Designing a nanobody against a KaiA C-terminal domain-containing protein

The starting design is a nanobody (VHH) for which the prediction finds no settled position on its target, a KaiA C-terminal domain-containing protein from the Bacteroidota/Chlorobiota group.

Target sequence, possibly one domain of the protein: MTDYRYILSDLKKHLQNKYGNSIKDVILFGSRARGDSMEFSDYDILIVLNTNYSWRDEDKILDLCYDIDLKYNILIDAHLISKNELNTIRGRQPVFINAIKSGIYA

Starting nanobody: ELQLVESGGGLVQAGGSLTVSCAASGFFSGSDTDHWSRQAPGKERELVATINRGGRAYYADTVKGRFTISRDNAKNTLYLQMNSLKPEDTAMYYCARHVRGGNTYLYWGQGTQVTVSG

Co-folded model of the target and the binder:
Amino acid sequence: MTDYRYILSDLKKHLQNKYGNSIKDVILFGSRARGDSMEFSDYDILIVLNTNYSWRDEDKILDLCYDIDLKYNILIDAHLISKNELNTIRGRQPVFINAIKSGIYA
Amino acid sequence: ELQLVESGGGLVQAGGSLTVSCAASGFFSGSDTDHWSRQAPGKERELVATINRGGRAYYADTVKGRFTISRDNAKNTLYLQMNSLKPEDTAMYYCARHVRGGNTYLYWGQGTQVTVSG
């Protein structure tokens, strides 16, 4: 079984190959980060961007995640948020706060 | 709550074709990415195919060229067309959906059995 740390590093590198320094953080959270996942649980991943992004950027980032899904035989449940959104109502949702506070960073 | 129900499985001879379907019902809040996975007895679940929000399909090497994932958004139904079936394709086939819209979740169906006899 490939270590999730290698998967996270590979995902971040794969995203940075397309988006460069716009990719700030790639954070694993949820059951995989807590160590209580079932065998077929998805990988809850928060992708924090340094820049604002469009729905087209989101679609492209999700497509890049599918490359990792197939490479490692996993399912990534990807969530995107920009640095600017962190202090908005969206960024104050528990899912984002918990991922940033307690997640495993690539 | 989103519910996924697979159907269309059965017994088919090697070289044959079969289409399995996945009907989705319940609440939807955004665009979805859908997957088919399979699990043979004694083996780990294998991701077979993915179709993204825009309709682009991705396949595992073991099925590429033989299987086709498609989606009918009007009927809220996901399909897997399986051609040139081999005994190695024998498995329980599961659909899964990622639902976006603030609370992205992965939902799984209960599976439909496909058995390929030589």

All structures and outcomes here reflect how a computer model sees the interface, and none is a laboratory measurement. Numbering runs sequentially along each chain and follows no antibody scheme. Each candidate is made from the best design so far, called the reference, and compared with it.

1. Q: What does Y58N do in CDR2, where Tyr58 has no reliable contacts to go by?

A: The candidate ranks about the same, so Tyr58 stays. The nanobody's position remains uncertain.

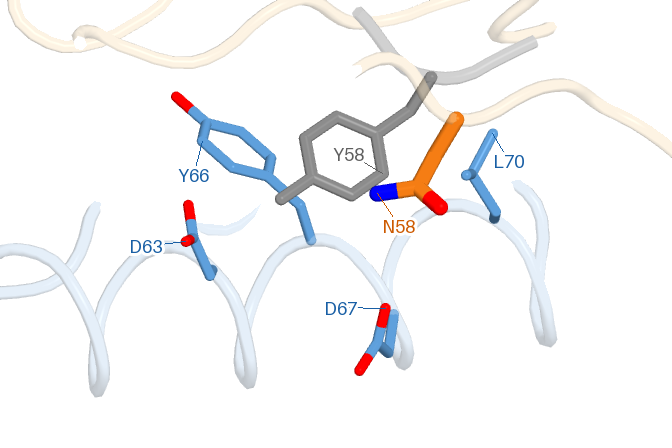
Y58N is shown with target Asp63, Tyr66, Asp67 and Leu70, the old side chain in gray, the new one in orange and target residues in blue. Dashes in these pictures mark polar contacts in a single prediction; some don't hold up in repeat predictions, and the text doesn't count them.

2. Q: How do T33F and H35Y fare, putting larger aromatic side chains into CDR1 of the unplaced nanobody?

A: Predicted affinity falls, and both are dropped. Neither design docks reliably, so contacts cannot explain why.

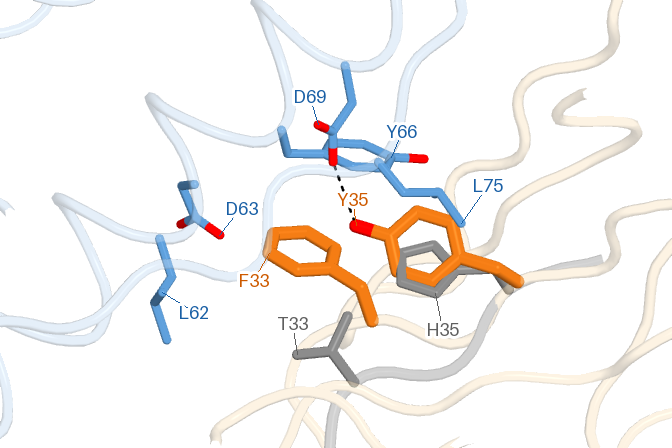
T33F and H35Y appear with target Leu62, Tyr66 and Leu75.

3. Q: What about R56Y in CDR2 and R100K in CDR3, replacing two arginines with no established partners?

A: The pair comes out behind in the prediction, and both arginines remain. There is still no dependable structure to interpret.

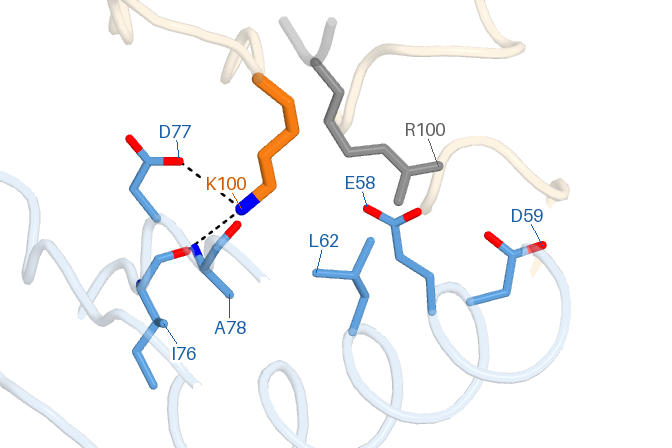
R100K is drawn with target Glu58, Leu62 and Ala78.

4. Q: What happens with G102D, which swaps a CDR3 glycine of unknown contacts for an acid?

A: It is predicted to bind better and becomes the reference. The nanobody now takes a definite position, although Asp102 has no consistent target partner. Replacing glycine may restrict the loop's flexibility.

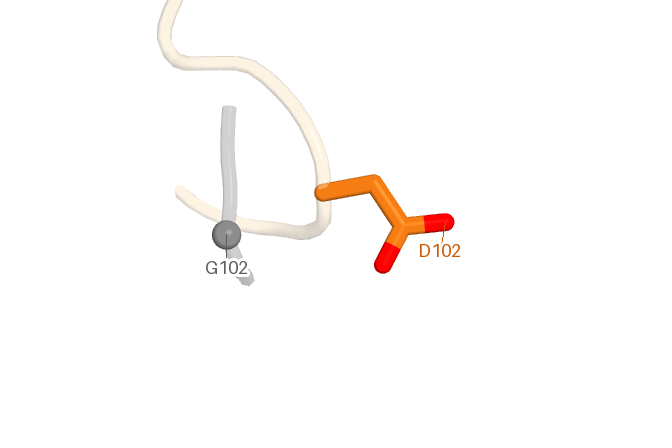
G102D is shown with no target residue near enough to draw.

5. Q: In CDR2, Asn52 hydrogen-bonds to target Asp63 and rests against target Tyr66. What does N52G do?

A: Predicted affinity rises, and the replacement is kept. Gly52 only grazes Tyr66, but binder Arg53 gains a salt bridge to target Glu58, binder Tyr58 meets target Leu70, and binder Arg100 hydrogen-bonds to the backbone of target Ala78. A smaller residue probably lets the surrounding loops settle.

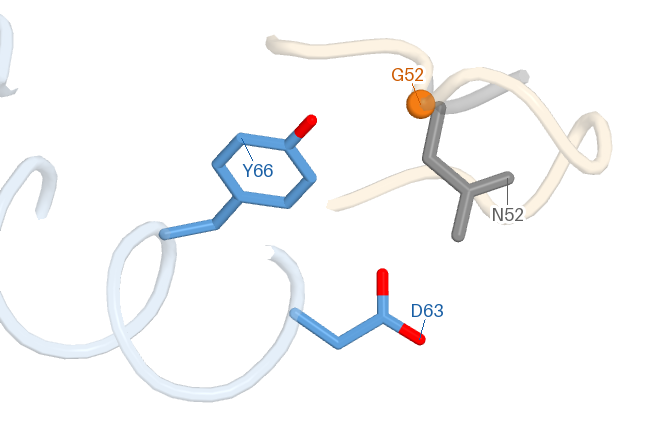
N52G appears with target Asp63 and Tyr66.

6. Q: Binder Thr33 lies against target Tyr66 and hydrogen-bonds to it. How does T33V compare?

A: It ranks worse and is discarded. Valine has a similar shape and preserves the packing, so the missing hydroxyl and its hydrogen bond are the likely cause.

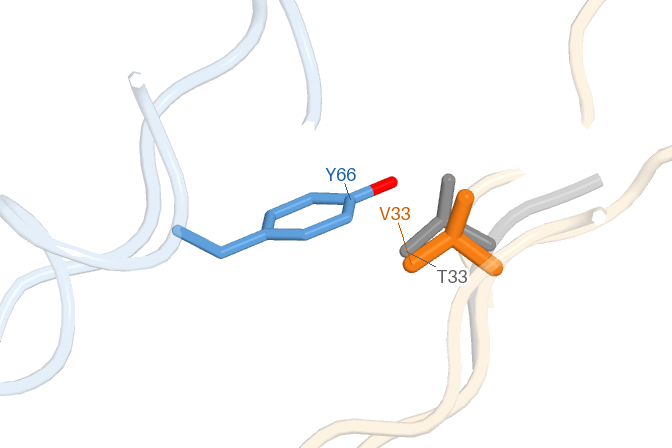
T33V is drawn beside target Tyr66.

7. Q: Binder Gly52 brushes target Tyr66, while Thr104 in CDR3 touches and hydrogen-bonds to target Asp77. What follows from G52S with T104S?

A: The candidate comes out ahead in the prediction, and both carry forward. Ser52 sits against Tyr66, and Ser104 keeps just the hydrogen bond. Binder Asp102 now reaches the target, with a salt bridge to Arg90, a hydrogen bond to Gln93 and contact with Phe96. These additions may explain the gain, though neither replacement can be credited alone.

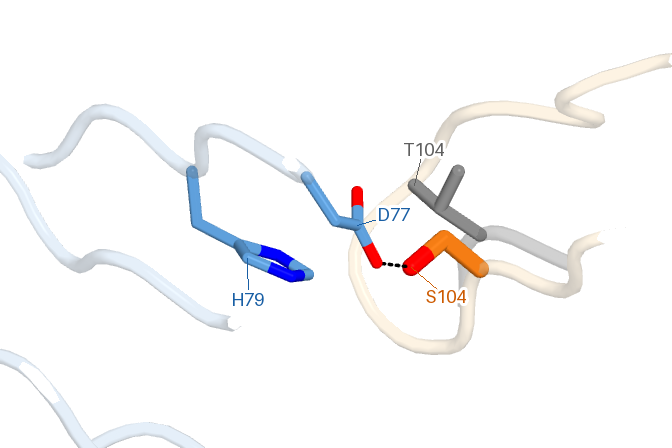
T104S is shown with target Asp77 and His79.

8. Q: What does D102Y do to the binder residue that engages target Arg90, Gln93 and Phe96?

A: Predicted affinity decreases, so Asp102 stays. Tyrosine merely leans on Gln93, which apparently cannot make up for the acid's salt bridge and other contacts.

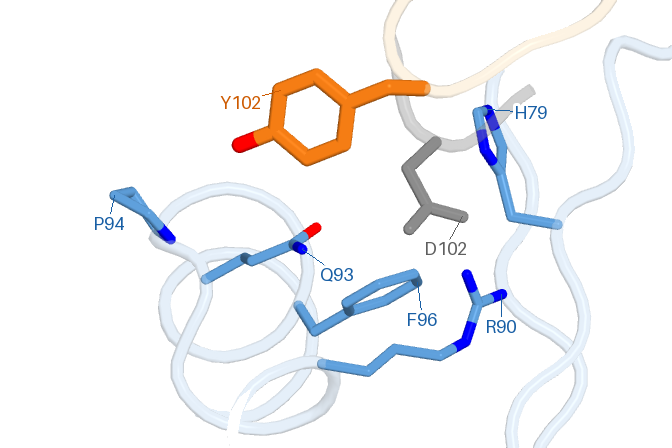
D102Y appears with target Arg90, Gln93 and Phe96.

9. Q: Binder Arg56 forms a salt bridge with target Asp63, while binder Tyr58 hydrogen-bonds to that acid and lies against both it and target Tyr66. How do R56S and Y58W fare?

A: The candidate ranks far worse and is set aside. It no longer docks reliably. The lost charge pair, the bulkier ring or both could be responsible.

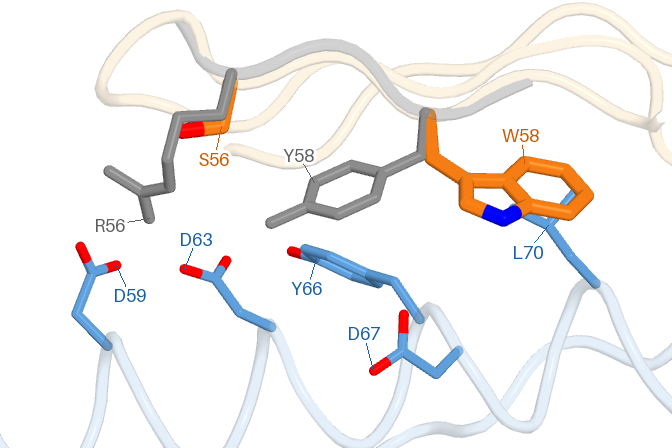
R56S and Y58W are overlaid on the reference's pose, with target Asp59, Asp63 and Tyr66.

10. Q: Binder His35 contacts target Leu75, and binder His98 hydrogen-bonds to target Asp42 and touches target Asp77. What comes of H35V with H98Y?

A: Predicted affinity falls sharply, and neither is kept. The nanobody loses its defined position. Valine may be too short for Leu75, or tyrosine may fit poorly between the acids.

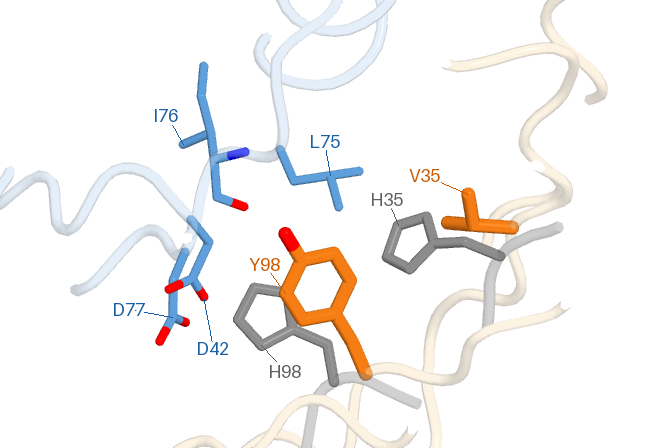
H35V and H98Y are drawn with target Asp42, Leu75 and Asp77.

11. Q: Binder His98 hydrogen-bonds to target Asp42, and binder Ser104 to target Asp77. What about H98R with S104H?

A: This candidate is predicted to bind better and takes over as the reference. Arg98 forms salt bridges with both acids, while His104 hydrogen-bonds to Asp77 and touches it and target His79. The new charge pairs plausibly outweigh binder Asp102's loss of its target contacts, though the two replacements are not tested separately.

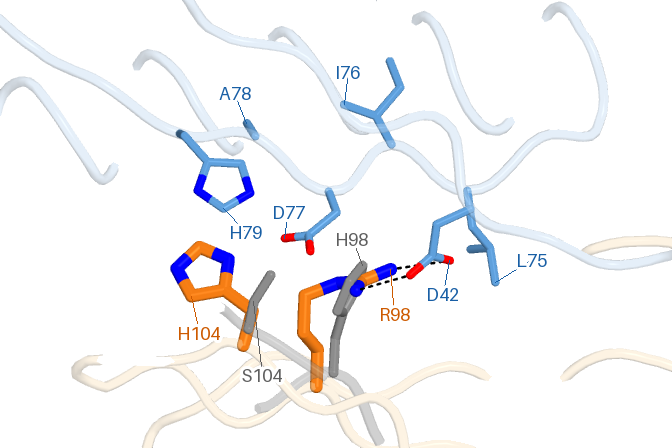
H98R and S104H appear with target Asp42, Asp77 and His79.

12. Q: Binder Thr33 and Ser52 meet target Tyr66, binder Arg53 pairs with target Asp59, and binder Tyr59 skims target Leu70. What do T33P, S52D, R53E and Y59T do together?

A: They come out far behind in the prediction, and all are dropped. No dependable placement remains. Adding acids beside an acidic helix probably causes repulsion, and proline may distort CDR1, but the effects cannot be separated.

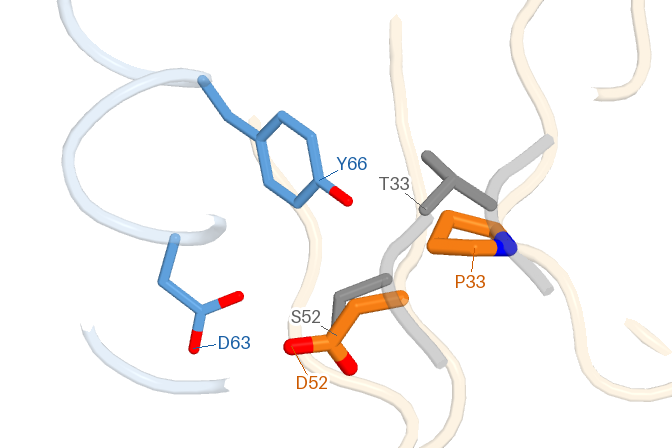
T33P and S52D are overlaid on the reference's pose, with target Asp63 and Tyr66.

13. Q: Binder Ser31 and Tyr105 lack regular partners. Binder Tyr58 touches target Asp63, Tyr66 and Leu70, hydrogen-bonding to the first, and binder His104 engages target Asp77 and His79. How do S31N, Y58F, H104S and Y105K fare?

A: Predicted affinity increases, and all four are kept. Asn31 and Lys105 make no lasting contact, Phe58 rests on Asp63 and Tyr66 without the hydrogen bond, and Ser104 bonds to Asp77. Binder Arg53 gains a salt bridge to target Glu58 and a hydrogen bond to the backbone of target Trp55. The benefit may therefore be indirect, and it cannot be assigned to one replacement.

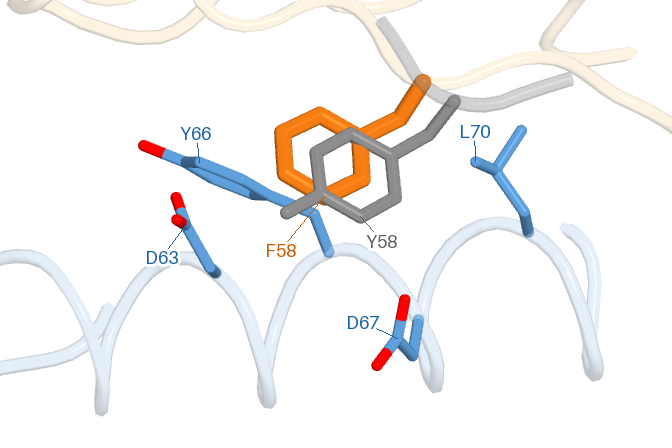
Y58F is shown with target Asp63, Tyr66 and Leu70.

14. Q: Binder Arg98 bridges target Asp42 and Asp77, and binder Ser104 hydrogen-bonds to the latter. What happens with R98Q and S104T?

A: The candidate is predicted to bind far worse, so the reference stands. Gln98 only bonds to the backbone of target Ile76, while Thr104 still holds Asp77. Binder Leu106 gains contact with target Leu75, but binder Arg100 and Asp102 lose their links to target Ala78 and Arg90. Removing the positive charge between two acids seems the likeliest cause, although S104T may contribute.

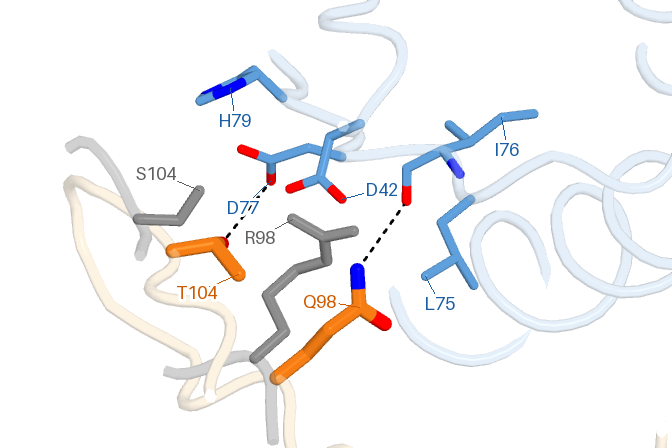
R98Q and S104T are drawn with target Asp42, Ile76 and Asp77.

15. Q: Leu106 in CDR3 makes only glancing contact with target Asp42 and Leu75. What does L106D do?

A: Predicted affinity decreases steeply, and leucine stays. Asp106 lies near Asp42, the nanobody shifts, and binder Arg53 and Arg98 lose some contacts. Repulsion between the acids is the probable trigger.

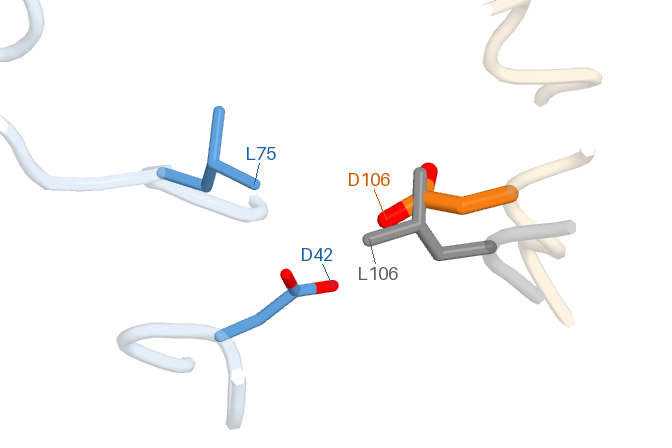
L106D appears with target Asp42 and Leu75.

16. Q: Binder Ser52 sits against target Tyr66. How does S52M compare?

A: It ranks far worse and is not adopted. Methionine reaches target Leu62 as well as Tyr66, but neighboring binder Arg53 loses its hold on target Trp55 and Glu58. The extra bulk probably displaces the loop.

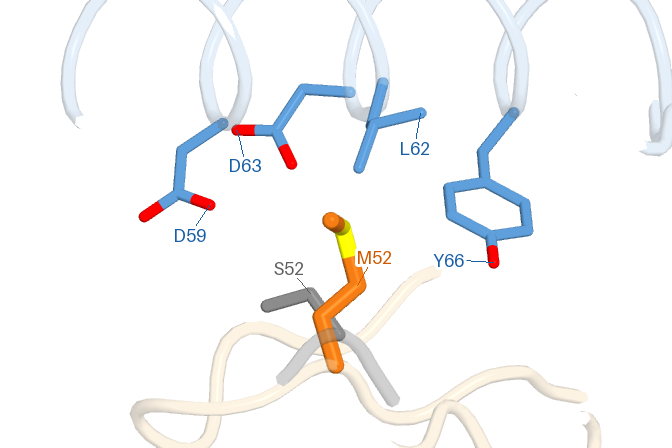
S52M is shown with target Leu62, Asp63 and Tyr66.

The best design overall is candidate 13, which ranks far better than the start and has a confidently predicted interface. It carries S31N, N52S, Y58F, H98R, G102D, T104S and Y105K.

Its sequence: ELQLVESGGGLVQAGGSLTVSCAASGFFSGNDTDHWSRQAPGKERELVATISRGGRAFYADTVKGRFTISRDNAKNTLYLQMNSLKPEDTAMYYCARRVRGDNSKLYWGQGTQVTVSG

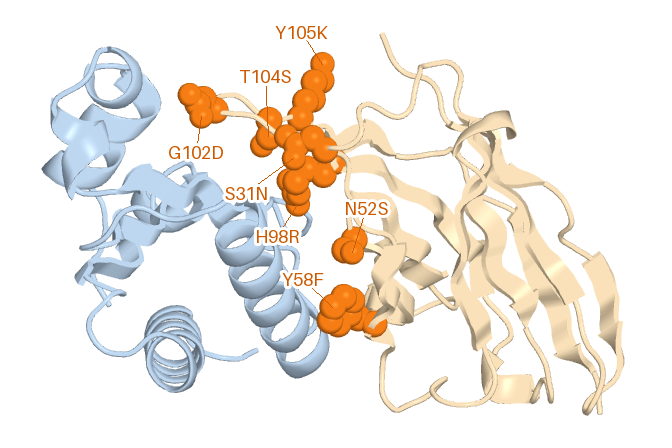
The whole complex shows the target in pale blue and the binder in pale orange, with side chains that differ from the start as orange spheres.

On this largely acidic surface, the predictions favor well-placed arginines. Binder Arg98 pairs with target Asp42 and Asp77, while binder Arg53, Arg56 and Arg100 cover the target helix bearing Glu58, Asp59 and Asp63. An acid suits binder position 102, where it meets target Arg90 in the best design, and serine at 104 supplies a hydrogen bond to target Asp77.

Around target Tyr66, the favored binder has a hydroxyl-bearing threonine at 33, a small residue at 52 and phenylalanine at 58. Binder His35 and framework residues Leu47 and Trp108 cover target Leu75, though the framework is never varied. The predictions argue against bulk at 52, an acid at 106, and giving up the hydroxyl at 33 or the acid at 102. On the less direct evidence of combined replacements, they also disfavor removing the interface arginines.